# Nanobody design against a HicB-like antitoxin

The target was the HicB-like antitoxin of toxin-antitoxin system domain-containing protein from Secundilactobacillus.

Target sequence (possibly a single domain): MAQRLVYPAIFDPTVMINRVQITVPDVPGVKVMGTTNEQAAQKAAEAVGKELVKSNDELPVPSTPGELKTKPGQTVSFIVLDLDEYRK

Starting nanobody (numbered sequentially, not by an antibody scheme): QVQLVESGGGSVQAGGSLRLSCAASGKPLSKFVVGWFRQAPGKEREGVAALLPSVGRTYYADSVKGRFTVSLDNAKNTVYLQMNSLKPEDTALYYCAATESVVLISLPPDNYDYWGQGTQVTVSA

This is the structural model for those sequences.
Amino acid sequence: MAQRLVYPAIFDPTVMINRVQITVPDVPGVKVMGTTNEQAAQKAAEAVGKELVKSNDELPVPSTPGELKTKPGQTVSFIVLDLDEYRK
Amino acid sequence: QVQLVESGGGSVQAGGSLRLSCAASGKPLSKFVVGWFRQAPGKEREGVAALLPSVGRTYYADSVKGRFTVSLDNAKNTVYLQMNSLKPEDTALYYCAATESVVLISLPPDNYDYWGQGTQVTVSA
Repeated sequence: MAQRLVYPAIFDPTVMINRVQITVPDVPGVKVMGTTNEQAAQKAAEAVGKELVKSNDELPVPSTPGELKTKPGQTVSFIVLDLDEYRK
Repeated sequence: QVQLVESGGGSVQAGGSLRLSCAASGKPLSKFVVGWFRQAPGKEREGVAALLPSVGRTYYADSVKGRFTVSLDNAKNTVYLQMNSLKPEDTALYYCAATESVVLISLPPDNYDYWGQGTQVTVSA
């Protein structure tokens, strides 16, 4: 069965020119950089998926966007991944 | 290659309700992230709500949370925005938009590829 997960993520375009950094507070250790929001989101989904398949069966509970603390210039969006893609 | 047409705009007094429709042709919206946006005169276009039907997830701007609801009718390939408890500051041209990139459910308009032409909503005091 496909297992689709949704986690809020912080997008920061201010770290480096022409780049966006993504962190995923509910999955510590995930920090990626991309050239577009979509490319960075793909890298974040991959990083989250690879991290989550390492652990036991219990998955982190996603925060709500309002629970995330952001700095000026940062935005919050949801990252979508299919966990089964990473169990191979 | 999806075309979007909004309807349902109009004038209403503050506290009233309105339902906007976004009818799609070409491809099923269930395969997209669909968003509602608005632009008031002299302001930038802002995200109001987003929906990824395949996972049943929604994302609302804080300014409309609890008042607006987005939903999809698969049979009609139509997304709705139910707007309740309307305020004068909700006055804007409302757009629907869609993207096939489903890795990201977002409110920033830059992440959306297909756009409708918009429907006007006017809320008087």

All structures and binding outcomes below were predicted by computation, and none was measured.

## Trial 1: Ile105 to Val and Ser106 to Asn

The binder with Ile105 to Val and Ser106 to Asn was predicted to be a much weaker hit than the starting design. In CDR3, Ile105 had formed a backbone hydrogen bond with target Phe78 and rested against Phe78 and Val80, while Ser106 grazed target Ser77. The variant could not be placed reliably on the target. The shorter valine may have covered that hydrophobic strand less well, but either mutation could have been responsible. The starting design remained the parent sequence.

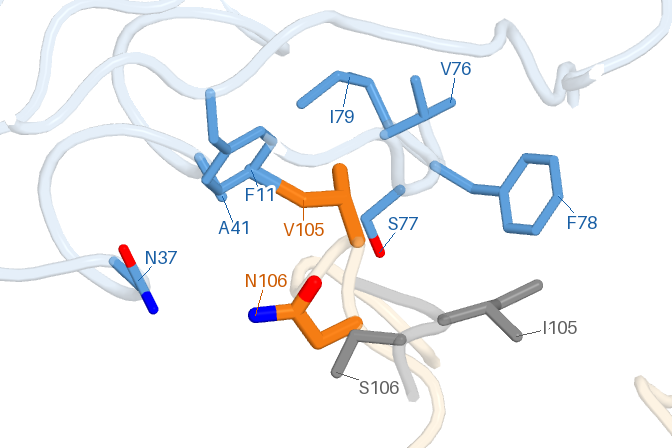
Ile105 to Val and Ser106 to Asn near target Ser77, Phe78 and Ile79, with old side chains in gray, new ones in orange and target residues in blue. In every panel, a dashed line is a polar contact in that particular model; only those that persist from model to model count as bonds in the text.

## Trial 2: Pro108 to Ile and Asn111 to Val

Pro108 to Ile and Asn111 to Val, when placed in the parent sequence, shifted predicted binding favorably. In CDR3, Pro108 had only brushed target Ser77, whereas isoleucine also reached lightly to Phe11, Asn37 and Thr75. Val111 gave up the asparagine's hydrogen bond to target Asn37 and stayed in slight contact with Asn37 and Glu38.

Binder Ser106 gained a hydrogen bond to target Ser77, and binder Leu104 lost contact with target Asn37. Wider nonpolar coverage and the new bond may have outweighed the losses. Both mutations were carried forward.

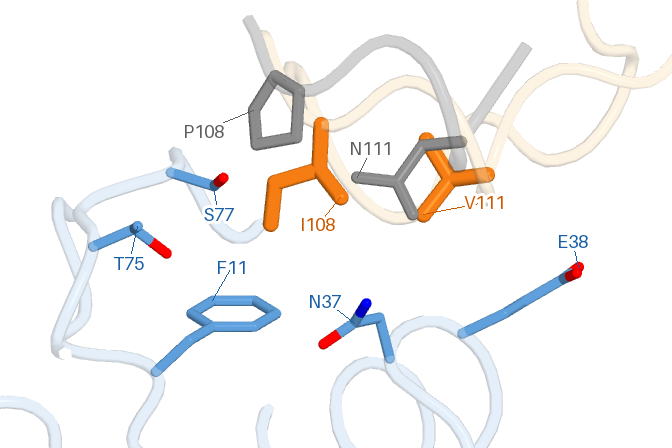
Pro108 to Ile and Asn111 to Val with target Phe11, Asn37, Glu38, Thr75 and Ser77.

## Trial 3: Leu52 to Trp and Val103 to Ile

With Leu52 to Trp and Val103 to Ile, predicted engagement with the target faded sharply. In CDR3, Ile103 preserved valine's contacts with target Ala41 and Gln42 and its backbone hydrogen bond with Val80. In CDR2, Trp52 kept leucine's contact with target Val80 and extended to Arg4, but binder Ser54 lost its hydrogen bond to Arg4 and binder Val55 no longer lay against it. The large indole may have crowded out its neighbors. Neither mutation was kept.

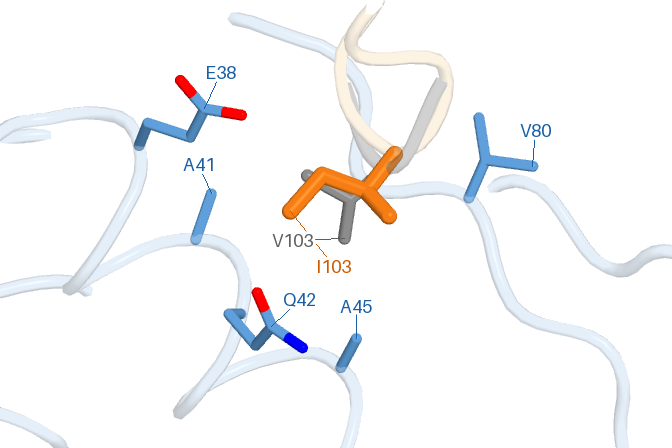
Val103 to Ile with target Ala41, Gln42, Ala45 and Val80.

## Trial 4: Leu52 to Tyr and Leu107 to Tyr

The mutations were Leu52 to Tyr and Leu107 to Tyr, and the computed outcome for binding was a steep decline. Leu52 had sat against target Val80, and Leu107 in CDR3 had only skimmed target Ser77. No dependable complex emerged for the variant. An aromatic ring may have been too bulky beside Val80, although the effect of Tyr107 could not be separated. The parent sequence stood.

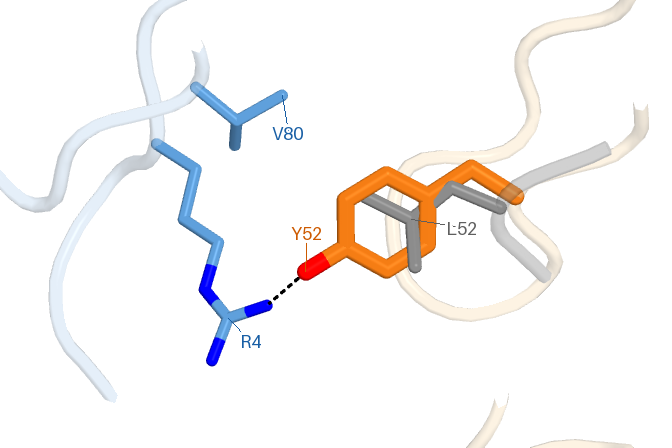
Leu52 to Tyr with target Arg4 and Val80.

## Trial 5: Val103 to Tyr and Ser106 to Lys

With Val103 to Tyr and Ser106 to Lys, the binder was expected to bind far less avidly. Val103 had fitted against Ala41 and Gln42 of the target helix while bonding to the backbone of Val80, and Ser106 had hydrogen-bonded to target Ser77. The variant's position on the target was uncertain. Both replacements were much larger and plausibly disturbed the close approach of CDR3. They were discarded.

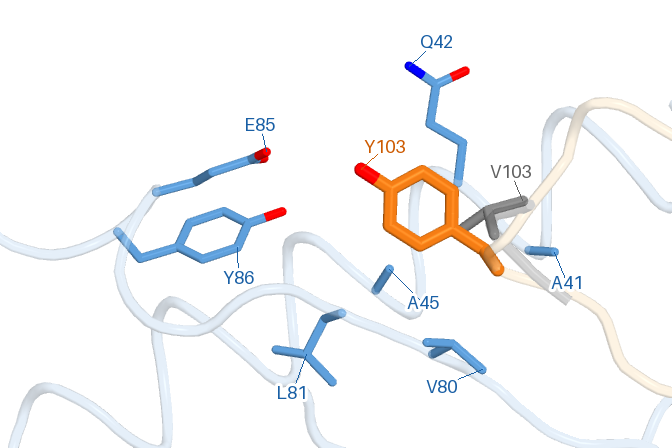
Val103 to Tyr with target Ala41, Gln42, Ala45, Val80 and Tyr86.

## Trial 6: Leu52 to Phe and Tyr59 to Arg

The binder with Leu52 to Phe and Tyr59 to Arg was a much weaker predicted hit than the parent sequence. In CDR2, Tyr59 had lain across target Pro65, Val76 and Phe78 and hydrogen-bonded to the Val76 backbone. A flexible, charged arginine was probably a poor substitute on that nonpolar patch, and Phe52 again put a ring where leucine had met target Val80. No reliable binding mode was found, and the parent sequence was retained.

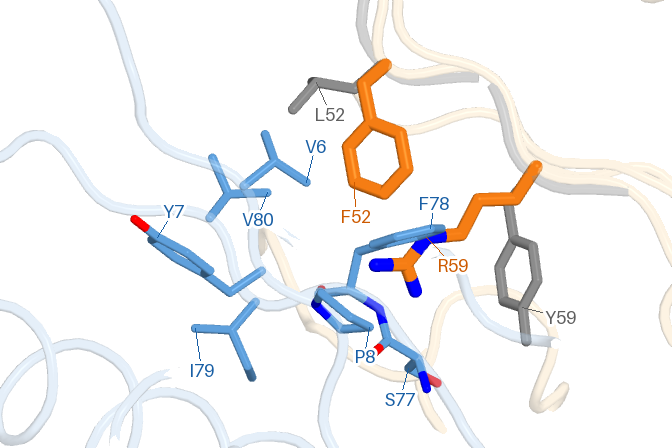
Tyr59 to Arg and Leu52 to Phe, with the variant laid onto the earlier design's pose, near target Val6, Phe78 and Val80.

## Trial 7: Leu52 to Thr and Arg57 to Tyr

Introducing Leu52 to Thr and Arg57 to Tyr shifted modelled binding very unfavorably. The small, polar Thr52 made no lasting target contact. In CDR2, Arg57 had touched target Val6 and Phe78, but Tyr57 reached only Val6. Binder Ser54 lost its bond to target Arg4, and binder Tyr59 lost both target Pro65 and its bond to Val76.

New contacts formed from binder Val55, Val103 and Ile108 to target Val80, Ala45 and Thr75, respectively, but apparently did not compensate. Together with the aromatic variants, this suggested that position 52 needed a medium-sized hydrophobic side chain. Both mutations were dropped.

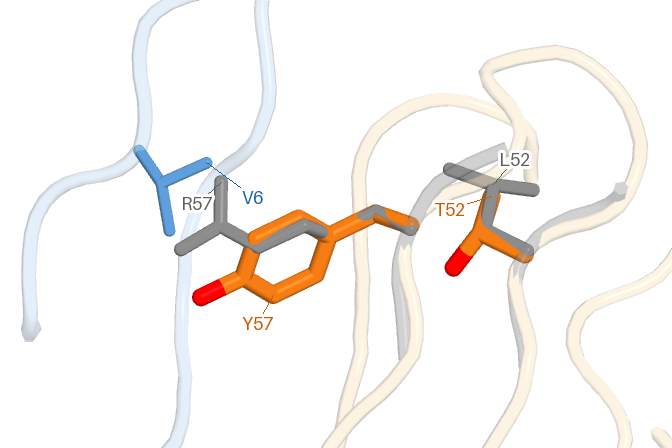
Arg57 to Tyr and Leu52 to Thr near target Val6, with the old binder laid onto the new pose.

## Trial 8: Arg57 to Leu and Ile108 to Thr

For the variant with Arg57 to Leu and Ile108 to Thr, engagement was predicted to fade. Leu57 kept target Phe78 but lost Val6. Thr108 still brushed target Asn37 but lacked isoleucine's light contacts with Phe11, Thr75 and Ser77. Although binder Leu104 regained target Asn37, both new side chains covered less of the target, which may explain the result. The parent sequence was unchanged.

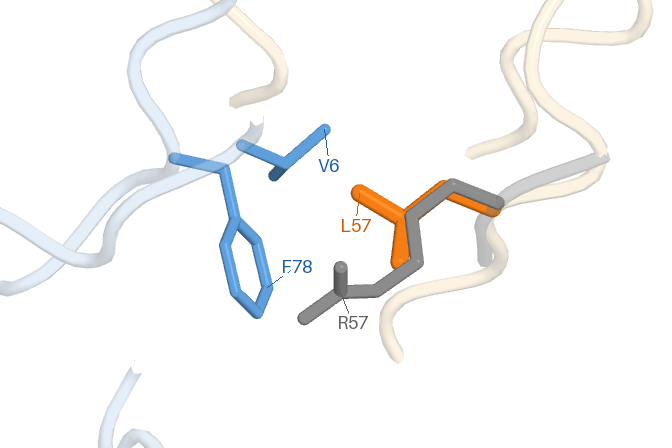
Arg57 to Leu with target Val6 and Phe78.

## Trial 9: Ser54 to Tyr and Ser101 to Ala

Ser54 was changed to Tyr and Ser101 to Ala, and the outcome was a large decline in predicted binding. Ser54 in CDR2 had hydrogen-bonded to target Arg4, and Ser101 in CDR3 had touched and hydrogen-bonded to target Glu38. Alanine had no hydroxyl to offer the glutamate, and tyrosine placed its own much farther from the backbone. The variant yielded no trustworthy complex, so the cause stayed unresolved. Neither mutation was adopted.

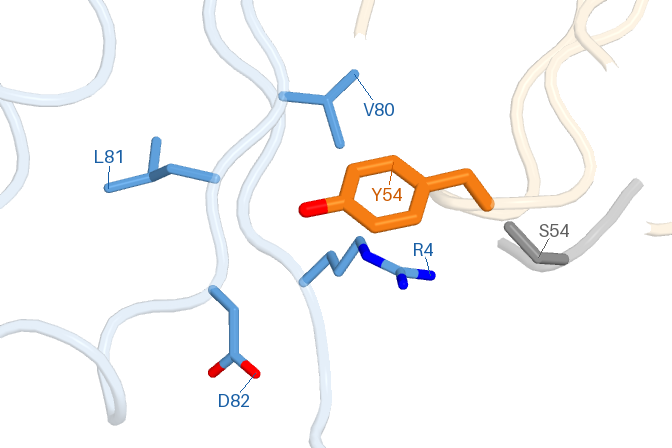
Ser54 to Tyr, with the variant laid onto the earlier design's pose, near target Arg4, Val80 and Asp82.

## Trial 10: Val103 to Leu and Ile108 to His

With Val103 to Leu and Ile108 to His, the models suggested less avid binding. Leu103 reproduced valine's contacts with target Ala41, Gln42 and the Val80 backbone, but His108 made no consistent target contact. Binder Leu104 gained target Ile79, while binder Arg57 lost target Val6. As with threonine, a more polar residue at 108 may have suited the surface near target Phe11 less well, though Leu103 could also have contributed. The pair was not kept.

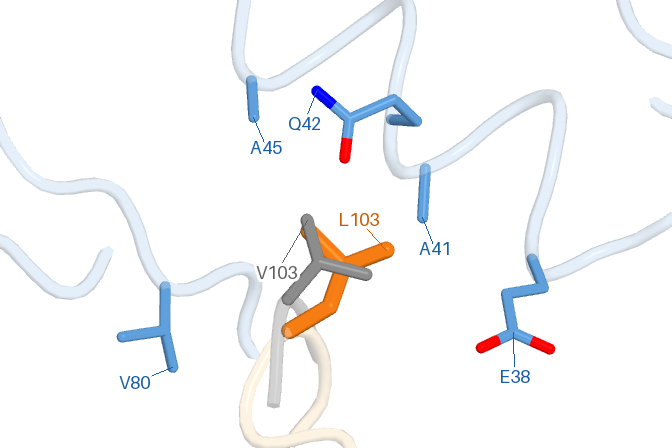
Val103 to Leu with target Glu38, Ala41, Gln42 and Val80.

## Trial 11: Val102 to Ile and Ile105 to Asp

The binder with Val102 to Ile and Ile105 to Asp was computed to be a far weaker hit than the parent sequence. Val102 in CDR3 had only grazed target Val80, and isoleucine was a conservative replacement. Asp105, however, put a charge where isoleucine had covered target Phe78 and Val80. Burying a carboxylate there would be costly, making it the likelier cause, but the variant had no well-defined placement to inspect. The parent sequence stayed.

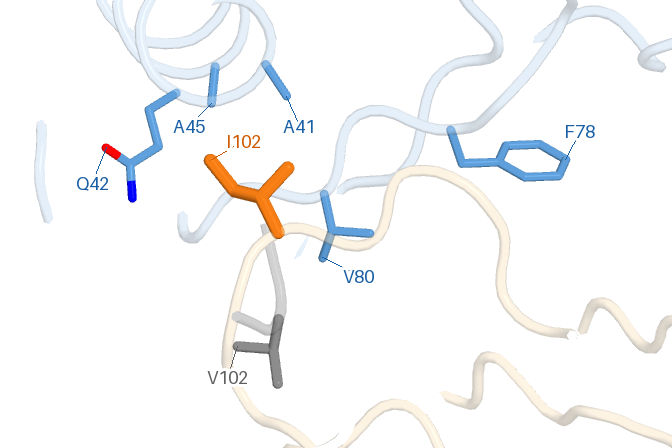
Val102 to Ile with target Ala41, Gln42, Phe78 and Val80.

## Trial 12: Val55 to Ile and Glu100 to Lys

Val55 to Ile and Glu100 to Lys, placed in the parent sequence, moved predicted binding in a favorable direction. In CDR2, Ile55 lay against target Arg4 as valine had, while binder Ser54 lost its hydrogen bond to that arginine. Neither glutamate nor lysine at CDR3 position 100 made steady target contact.

The contacts did not explain the gain. A closer fit along the arginine's aliphatic stem or a longer-range effect of the charge reversal was possible. Both mutations entered the parent sequence.

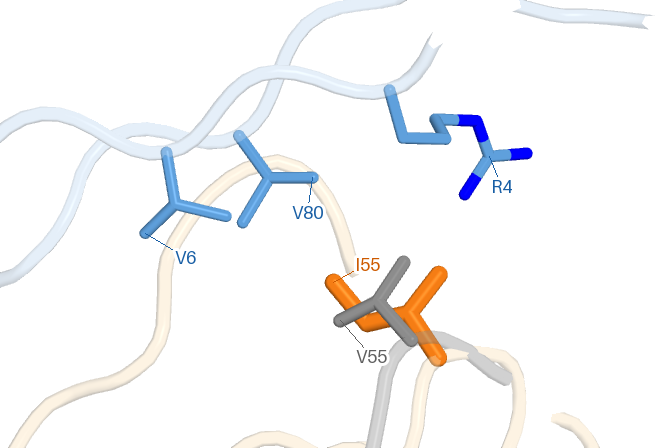
Val55 to Ile with target Arg4, Val6 and Val80.

## Trial 13: Arg57 to His and Leu104 to Met

With Arg57 to His and Leu104 to Met, modelled engagement intensified. In the current parent sequence Arg57 touched only target Val6, whereas His57 met both Val6 and Phe78, a span that neither tyrosine nor leucine had achieved. In CDR3, Met104 kept leucine's contacts with target Phe11 and Ala41 and added Asn37 and Glu38. Its longer, flexible side chain may have followed the helix surface more closely. The two were not tested separately, and both were carried forward.

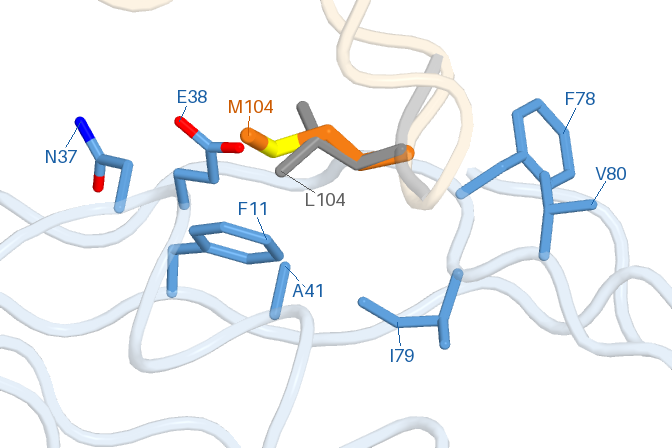
Leu104 to Met with target Phe11, Asn37, Glu38 and Ala41.

## Trial 14: Ile55 to Val and Tyr59 to Val

The binder received Ile55 to Val and Tyr59 to Val, and the predicted outcome for binding was a marked decline. The restored Val55 still touched target Arg4. Val59 retained only target Phe78, losing Pro65, Val76 and the hydrogen bond to the Val76 backbone. Binder Ile105 also came away from the Phe78 side chain. These losses pointed mainly to the missing tyrosine ring and hydroxyl. Both mutations were rejected.

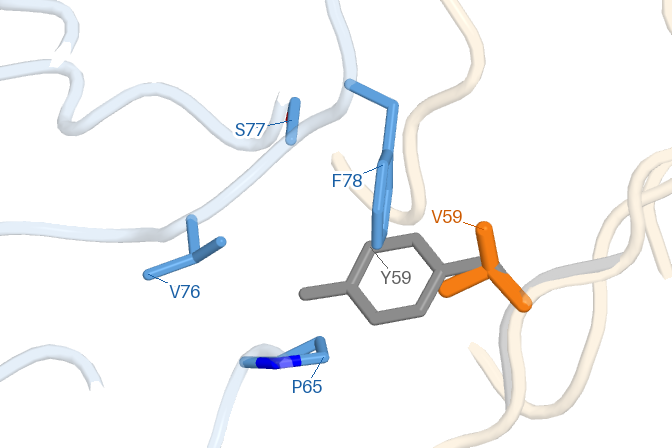
Tyr59 to Val with target Pro65, Val76, Ser77 and Phe78.

## Trial 15: Leu52 to Trp and Tyr59 to Asp

With Leu52 to Trp and Tyr59 to Asp, the binder was expected to hold the target much less avidly. Tryptophan again added bulk where leucine had met target Val80. The short, charged aspartate was unlikely to cover target Pro65, Val76 and Phe78 as tyrosine had. The variant could not be positioned with any certainty, and the parent sequence was kept.

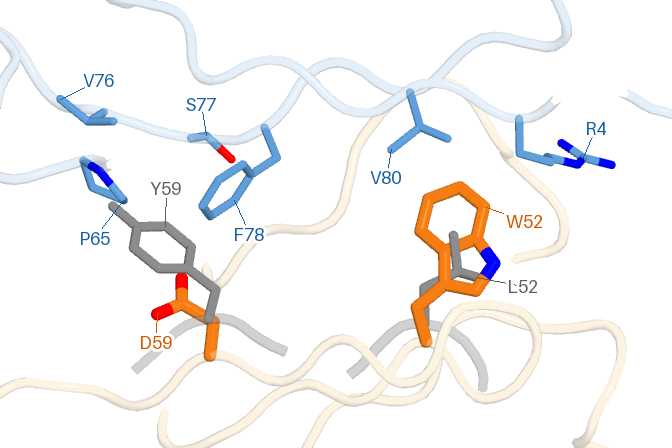
Tyr59 to Asp and Leu52 to Trp, with the variant laid onto the earlier design's pose, near target Arg4, Pro65, Val76, Phe78 and Val80.

## Trial 16: Ile55 to Glu and Val103 to Met

The binder with Ile55 to Glu and Val103 to Met was a weaker predicted hit than the parent sequence. Glu55 still lay against target Arg4, but no salt bridge appeared despite their opposite charges. Met103 kept target Ala41 and the backbone bond with Val80 but lost Gln42, and binder His57 lost target Phe78. Like the other enlargements at 103, methionine may have fitted beside the helix less well than valine. Neither mutation was retained.

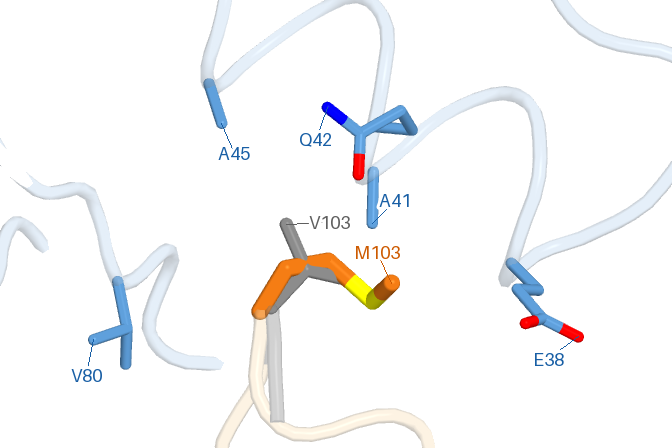
Val103 to Met with target Ala41, Gln42, Ala45 and Val80.

## Final design

The best design came from trial 13 and carried Val55 to Ile, Arg57 to His, Glu100 to Lys, Leu104 to Met, Pro108 to Ile and Asn111 to Val. It was predicted to bind far better than the starting design, with a confidently modelled interface.

Final sequence: QVQLVESGGGSVQAGGSLRLSCAASGKPLSKFVVGWFRQAPGKEREGVAALLPSIGHTYYADSVKGRFTVSLDNAKNTVYLQMNSLKPEDTALYYCAATKSVVMISLIPDVYDYWGQGTQVTVSA

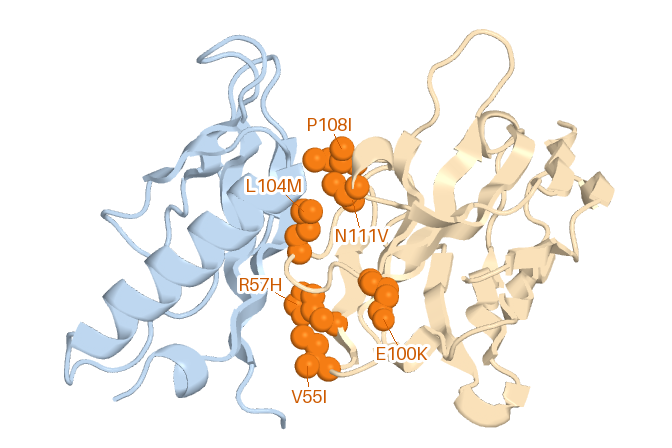
The final complex, with the target in pale blue, the binder in pale orange and side chains that differ from the start as orange spheres.

## What the target wants from a binder

The predictions favored a largely hydrophobic interface, with CDR3 residues Val103 and Ile105 hydrogen-bonded to the backbone of target Val80 and Phe78. Compact valine suited position 103 beside target Ala41 and Gln42, and isoleucine at 105 covered the strand. Flexible Met104 spanned target Phe11 and the helix, and nonpolar Ile108 and Val111 finished against target Phe11 and Asn37, respectively. Small hydroxyl side chains at 101 and 106 supplied hydrogen bonds to target Glu38 and Ser77.

In CDR2, the models favored medium-sized Leu52 against target Val80, aliphatic Ile55 along target Arg4, and His57 across target Val6 and Phe78. Tyr59 offered a ring for target Pro65, Val76 and Phe78 as well as a hydrogen bond to the Val76 backbone.

The predictions argued against aromatic or small polar residues at 52, replacing Tyr59, enlarging Val103 or Ser106, shortening or charging Ile105, and polar residues at 108. Because every trial paired two mutations, these preferences for individual positions remained inferences.